Side-chain requirements for a minibinder against a Planctomycetia thiol:disulfide interchange protein

A protein surface that mixes aromatic rings, charged side chains and exposed backbone poses a problem of balance. A binder gains from covering nonpolar groups, but each polar group it takes away from water needs a new partner. The site considered here, on a thiol:disulfide interchange protein from Planctomycetia, is a surface of this kind.

The target sequence, which may be a single domain of the protein, is: MVHLALAFLFAVTGNSNAPLTYEEAFAKADKEKKPLLILVGARWCASCQVMKRDTIEPMKESGELKDVVVTLIDKDERPELAQQLMKGETLPQVILFSRSGDGWKRLSLTGMQSKPRMVELLGRARVIPTRTLR

The starting design, a minibinder of 76 residues, is: MSEEEEEREFLRKFERLMRKYPDITLQEIFFDDGVEIEIYAYPENGDEYFIAYRVKRPEDYRRLRRRLERRLRRRR

Folding the sequences together gives this model.
Amino acid sequence: MVHLALAFLFAVTGNSNAPLTYEEAFAKADKEKKPLLILVGARWCASCQVMKRDTIEPMKESGELKDVVVTLIDKDERPELAQQLMKGETLPQVILFSRSGDGWKRLSLTGMQSKPRMVELLGRARVIPTRTLR
Amino acid sequence: MSEEEEEREFLRKFERLMRKYPDITLQEIFFDDGVEIEIYAYPENGDEYFIAYRVKRPEDYRRLRRRLERRLRRRR
Repeated sequence: MVHLALAFLFAVTGNSNAPLTYEEAFAKADKEKKPLLILVGARWCASCQVMKRDTIEPMKESGELKDVVVTLIDKDERPELAQQLMKGETLPQVILFSRSGDGWKRLSLTGMQSKPRMVELLGRARVIPTRTLR
Repeated sequence: MSEEEEEREFLRKFERLMRKYPDITLQEIFFDDGVEIEIYAYPENGDEYFIAYRVKRPEDYRRLRRRLERRLRRRR
């Protein structure tokens, strides 16, 4: 419960990487033509916390997510949003929206995902630049 | 682009989606300041595909939703 204040402190300092709501993240991904990575979890979900700590945060810090818009959704804080986005009830869920023509492709994975699996997933997004190999 | 132009573009995308895919579903995500309308298609050999439009005013949402629903029902 007390870590909500930490998120506010980062936002107050004007950090450009401040946490984004789903609606802000989608708008940013649309405007910047980037993939949107959505992570659905809950504070009571130990594997959700492990994935966030051991995979997502390190990927952010290393710059591996610089071309991806990321948003995290707590199922208990926003239950209606989570219900609309999730497929089934298993946590965590990883949802990737990638640009495709006039719209978006959606890919969903359930359960904890390793960093190599996340890298593979992101590599399949058409808007992630890999043009030097082609 | 004006809201009117964005809605017309969304409706054009919707018509193209209906021509291409036999199975289309409508989904809404509600926010404090608007509604995101998403229209999903289900390619047999691909990931789910959707188009989206954000509506700010409740009156505009209700009008647009009714229009989309009527169009979907007439298809069947």

The target's helices contribute Y22, E23, F26, E80, L81 and Q84 to the site, its strands F97, W104, K105 and R106, and its loops R78, K87 and the stretch from S100 to G103. The binder faces these with three strands and its first helix. Each variant is made from, and compared with, the best design so far, called the working design. All structures and changes in binding described here are computed, and none comes from measurement.

The substitution E36Q, in the binder's second strand, is predicted to be beneficial. E36 lies against target F26 and forms a hydrogen bond with target Y22, whereas Q36 keeps only the contact with F26. A neutral amide is probably cheaper than a carboxylate to shield from water beside an aromatic ring, which could outweigh the lost bond. Q36 enters the working design.

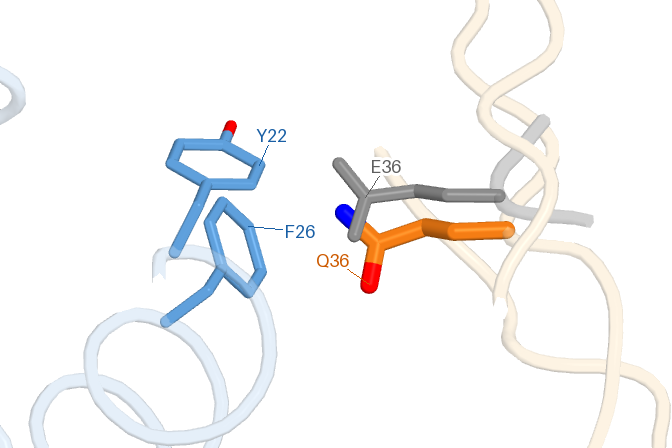
The E36Q substitution, with the old side chain in gray, the new one in orange, and target Y22 and F26 in blue. These views use one predicted model apiece and draw its polar contacts as dashes; the discussion ignores those that don't recur across predictions.

In the third strand, Y49F comes out behind in the prediction. Both rings rest against target S100, G103 and W104, but only tyrosine forms hydrogen bonds to the backbone of S100, D102 and G103. Since the residues differ by just a hydroxyl, that group appears to matter as a partner for the peptide groups of this target loop. Y49 is retained.

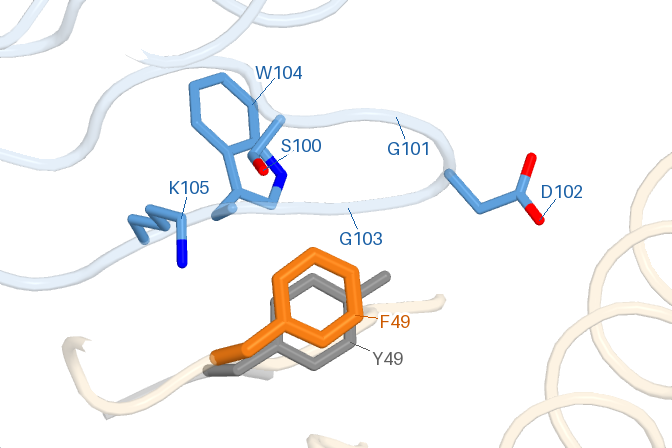
Y49F beside the target segment from S100 to K105.

Q27Y, in the first strand, is expected to hurt. In the working design Q27 only grazes target Q84, and tyrosine finds no lasting contact at all. A flexible amide may suit this polar edge better than a bulky ring, although so marginal a contact explains little. The substitution is not kept.

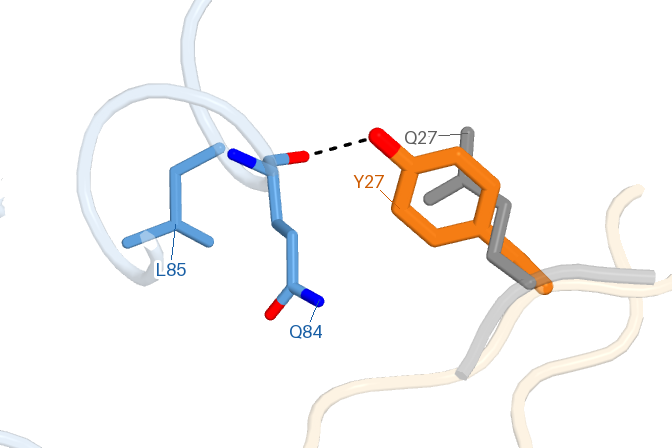
Q27Y with target Q84 and L85.

A variant combining Y49A and F50P in the third strand is far less likely to bind, by the model, and is set aside. It cannot be placed reliably on the target, so only the original contacts offer an explanation. Binder F50 sits among target F26, F97 and W104 and pairs its backbone with that of W104. Proline has neither an aromatic ring nor a backbone NH, while alanine at 49 lacks the ring and hydroxyl that engage the target loop. Either loss could be serious, and this variant does not separate them.

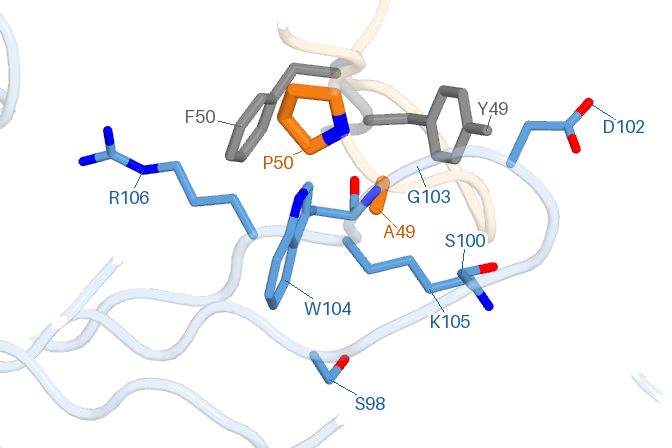
Y49A and F50P laid onto the earlier design's pose, near target S100, D102, G103, W104 and R106.

The first-strand substitution F31Q is predicted to be deleterious. Binder F31 lies against target Y22 and E23, and glutamine maintains only the contact with E23. The likely cost is the loss of ring-to-ring packing with Y22, which a polar amide does not replace. F31 stays.

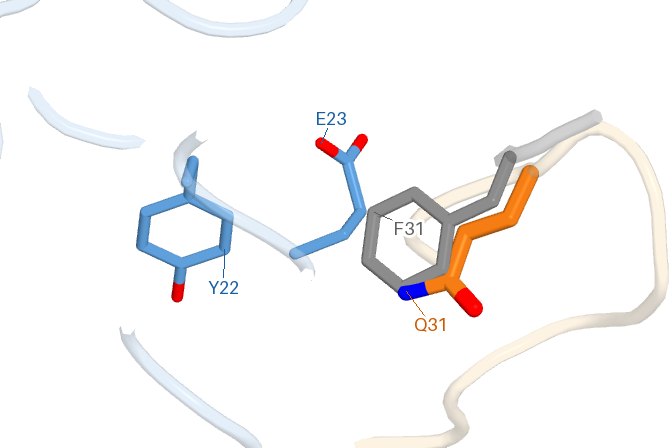
F31Q with target Y22 and E23.

Pairing F31Y with the loop substitution D47Q puts the design far behind in the prediction, and neither is adopted. In the working design F31 meets target Y22 and E23, and D47 rests against target K105 and L107, but the variant has no dependable binding geometry. An added hydroxyl may be hard to accommodate at 31, or a negative charge may be missed near K105. The cause remains unresolved.

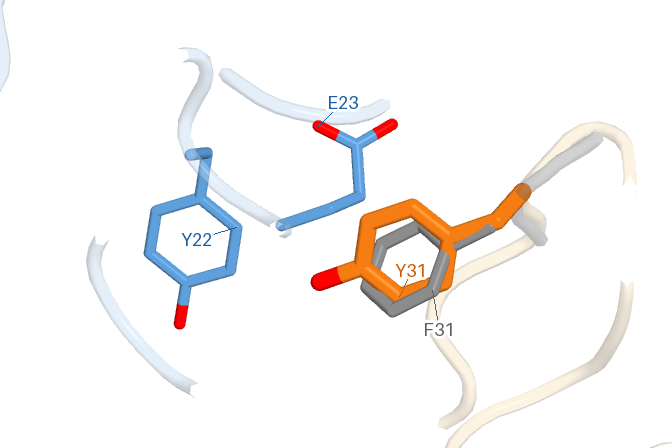
F31Y superimposed on the earlier design's pose, with target Y22 and E23.

R16K in the first helix, together with D47N, is expected to hurt. Lysine preserves the salt bridge that R16 makes with target D102. N47 gives up the packing of D47 against target K105 and L107, and only brushes R106 and L107. The visible change is thus in the binder's loop, but lysine and arginine need not form equally good salt bridges, so either substitution may contribute. Both are dropped.

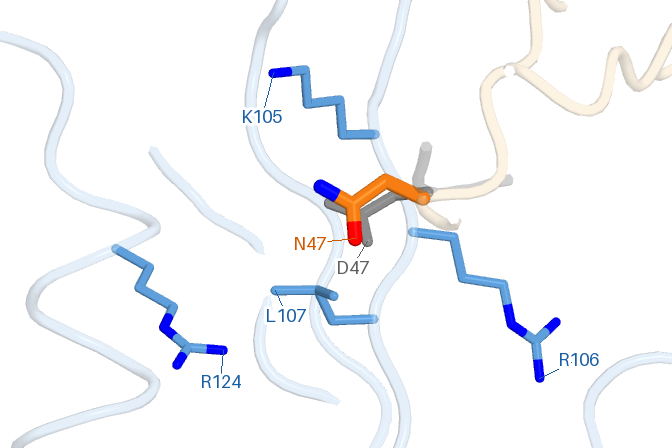
D47N with target K105, R106, L107 and R124.

With Q36S in the second strand, the design is less likely to bind, by the model. Glutamine reaches target F26, whereas serine makes no persistent contact with the target. Read alongside E36Q, this suggests that neutrality alone is insufficient and that the side chain must also be long enough to cover the ring. Q36 remains.

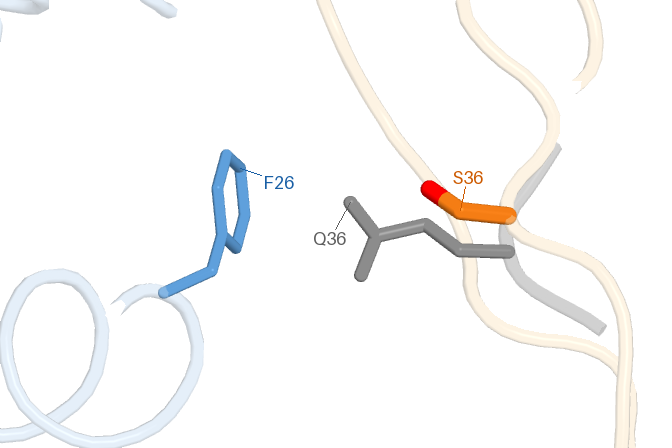
Q36S beside target F26.

The third-strand substitution I51F is predicted to be deleterious. Isoleucine only skims target D102 and G103, while phenylalanine presses against them, and binder D47 gains a salt bridge with target K105. However, binder Y49 loses its hydrogen bond to the D102 backbone. The larger ring may disturb the fit between Y49 and the loop, at a cost that the added contacts do not repay. I51 is kept.

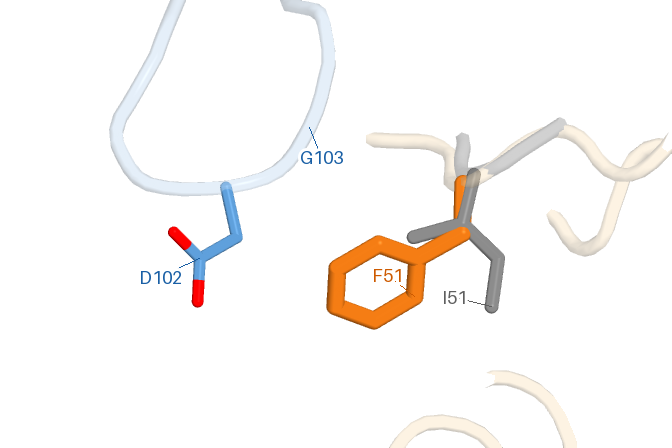
I51F with target D102 and G103.

Y49N, in the same strand, comes out far behind in the prediction and is discarded. No trustworthy arrangement of the complex emerges. Asparagine can form hydrogen bonds, but it is probably too short to reach the backbone that the tyrosine hydroxyl engages, and it has no ring to lay against target S100, G103 and W104. The smaller penalty for Y49F suggests that ring and hydroxyl each contribute.

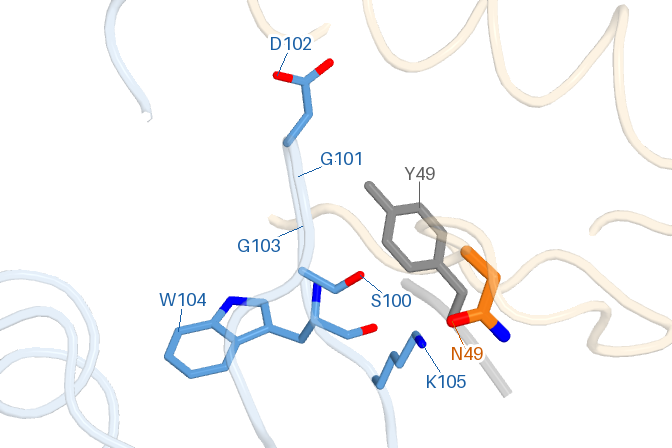
Y49N laid onto the earlier design's pose, alongside target residues S100 to K105.

In the first strand, F30P is expected to help. F30 has no stable contact with the target, whereas P30 nestles against E80, L81 and Q84 and forms a hydrogen bond to R78 through its backbone. Its neighbours gain as well: binder Q27 forms a hydrogen bond with target Q84, I29 packs against that same residue, and the backbone of binder D32 bonds to target E23. Proline often disrupts strands, but here its compact ring and restricted backbone may shape the segment to fit the target helix. P30 joins Q36 in the working design.

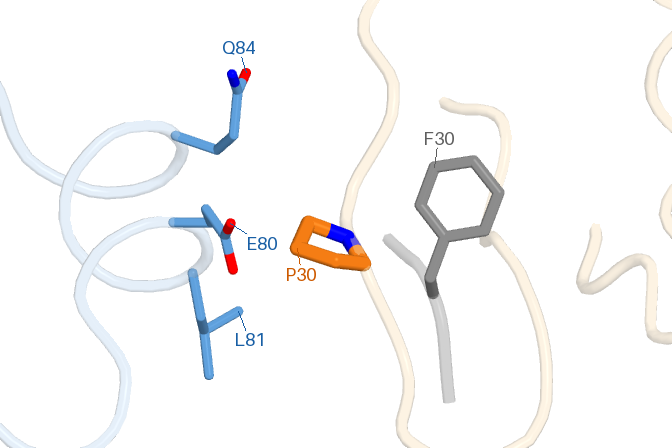
F30P with target E80, L81 and Q84.

A52T, in the third strand, is predicted to be strongly deleterious. Alanine makes glancing contact with target F26, and threonine is in similarly light contact with F26 and W104. Further away, packing is lost between binder P30 and target L81 and between binder D32 and target E23. A beta-branched side chain may find too little room beside the aromatic residues and shift the binder, though the local contacts alone do not account for so large an effect. A52 stays.

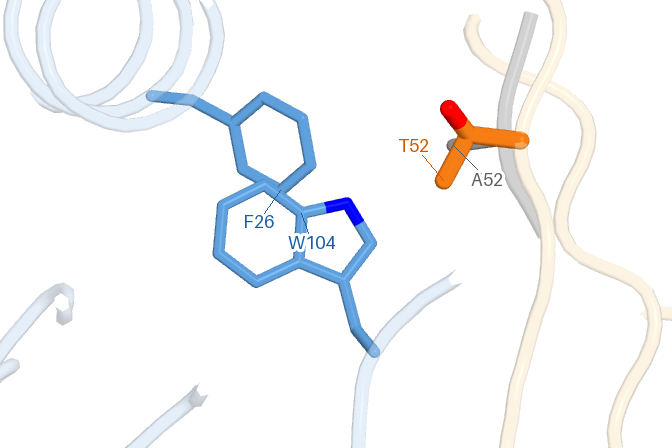
A52T beside target F26 and W104.

A variant carrying K13R in the first helix and I51Y in the third strand is much less likely to bind, by the model. In the working design K13 leans on target D102 and I51 lies just within reach of D102 and G103, but the variant's position on the target is uncertain. Crowding of this loop by an aromatic residue would agree with I51F, although a contribution from K13R cannot be excluded. Neither is carried forward.

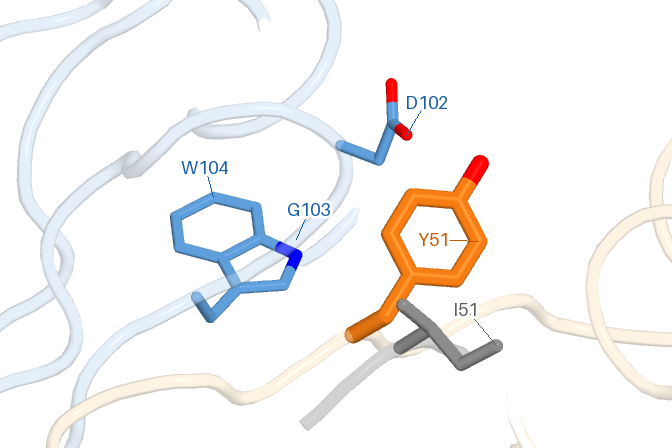
I51Y superimposed on the earlier design's pose, with target D102, G103 and W104.

F31V, in the first strand, is expected to hurt considerably. Like glutamine, valine keeps the contact with target E23 and loses that with Y22. Elsewhere, binder E38 gains a hydrogen bond to Y22, binder E48 gains a salt bridge with target R106, and the charge of binder D32 no longer lies close to E23. Against this, hydrogen bonds are lost from binder Q27 to target Q84 and from binder Y49 to the backbone of target S100. Hydrophobicity alone seems inadequate at 31, where the reach of the phenyl ring may help seat the whole binder. F31 is retained.

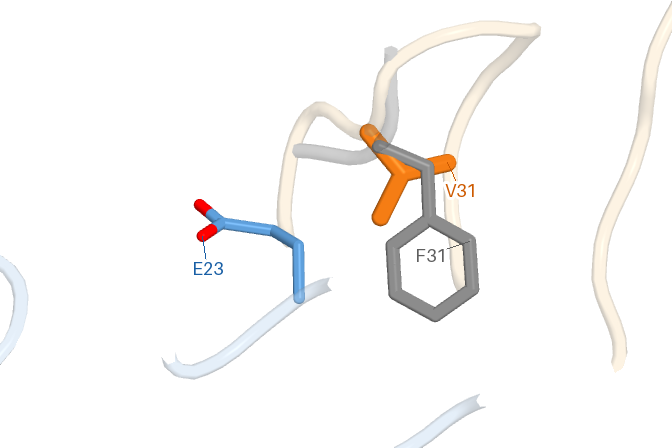
F31V near target E23, with the old binder laid onto the new pose.

The loop substitutions D32Y and D47E together come out ahead in the prediction. Binder D32 forms a salt bridge with target R78 but also sits near the like charge of target E23. Tyrosine keeps the backbone hydrogen bond to E23, removes the repulsion, and lies against R78 in place of the salt bridge. E47 loses the contacts of D47 with target K105 and L107 and makes no durable new ones, while binder E48 gains packing against target R106. Relief of the charge conflict is a plausible explanation, but neither substitution is tested alone. Both enter the working design.

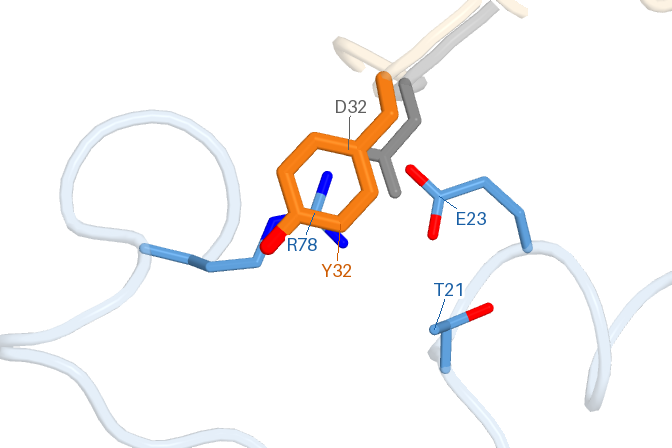
D32Y with target T21, E23 and R78.

In the third strand, E48Q is predicted to be deleterious. Both residues pair their backbone with that of target R106 and pack against it, but the salt bridge from E48 to target K87 becomes a hydrogen bond from a neutral amide. The charge therefore appears useful. The same exchange is favored at position 36, probably because the neighbour there is an aromatic ring and here it is a lysine. E48 is kept.

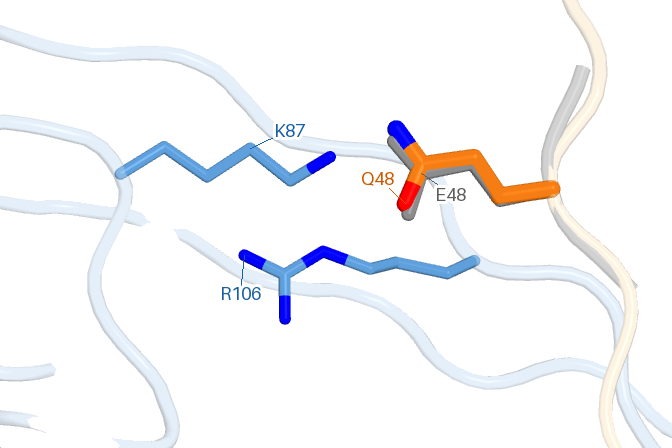
E48Q with target K87 and R106.

Combining F31N in the first strand with F50V in the third leaves the design far less likely to bind, by the model, and neither is adopted. The variant settles into no convincing complex. It lacks both the ring that meets target Y22 and E23 and the ring that sits among target F26, F97 and W104. The result agrees with the other substitutions at 31, but the share due to F50V is unknown.

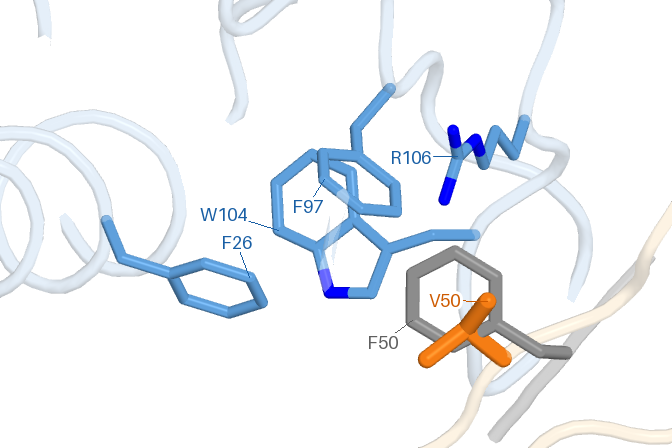
F50V with target F26, F97, W104 and R106.

The best design overall carries E36Q, F30P, D32Y and D47E. It comes out far ahead of the starting design in the prediction, and its interface is modelled with confidence.

Its sequence is: MSEEEEEREFLRKFERLMRKYPDITLQEIPFYDGVQIEIYAYPENGEEYFIAYRVKRPEDYRRLRRRLERRLRRRR

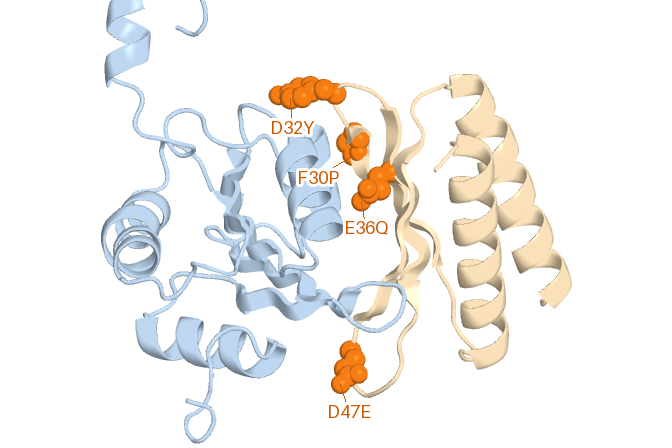
The whole final complex, with the target in pale blue, the binder in pale orange, and the side chains that differ from the start as orange spheres.

The predictions favor a binder whose third strand pairs with the target backbone at W104 and R106. Along that strand they prefer a negative charge at 48 for target K87, and tyrosine at 49, whose ring and hydroxyl both engage the target loop from S100 to G103. Phenylalanine at 50 fits among target F26, F97 and W104, although it is replaced only in combination with other changes. Binder K13 and R16 meet target D102 from the first helix, with their individual importance untested.

Facing the target's helices, the predictions favor proline at 30 against E80, L81 and Q84, phenylalanine at 31 against Y22, glutamine at 27 beside Q84, and a neutral side chain at 36 long enough to reach F26. Tyrosine is preferred to aspartate at 32, near target E23 and R78, at least when accompanied by E47. The predictions disfavor removing the rings at binder positions 31 and 49, placing an aromatic residue at 51, and enlarging alanine to threonine at 52, where added bulk comes with the loss of contacts elsewhere in the interface.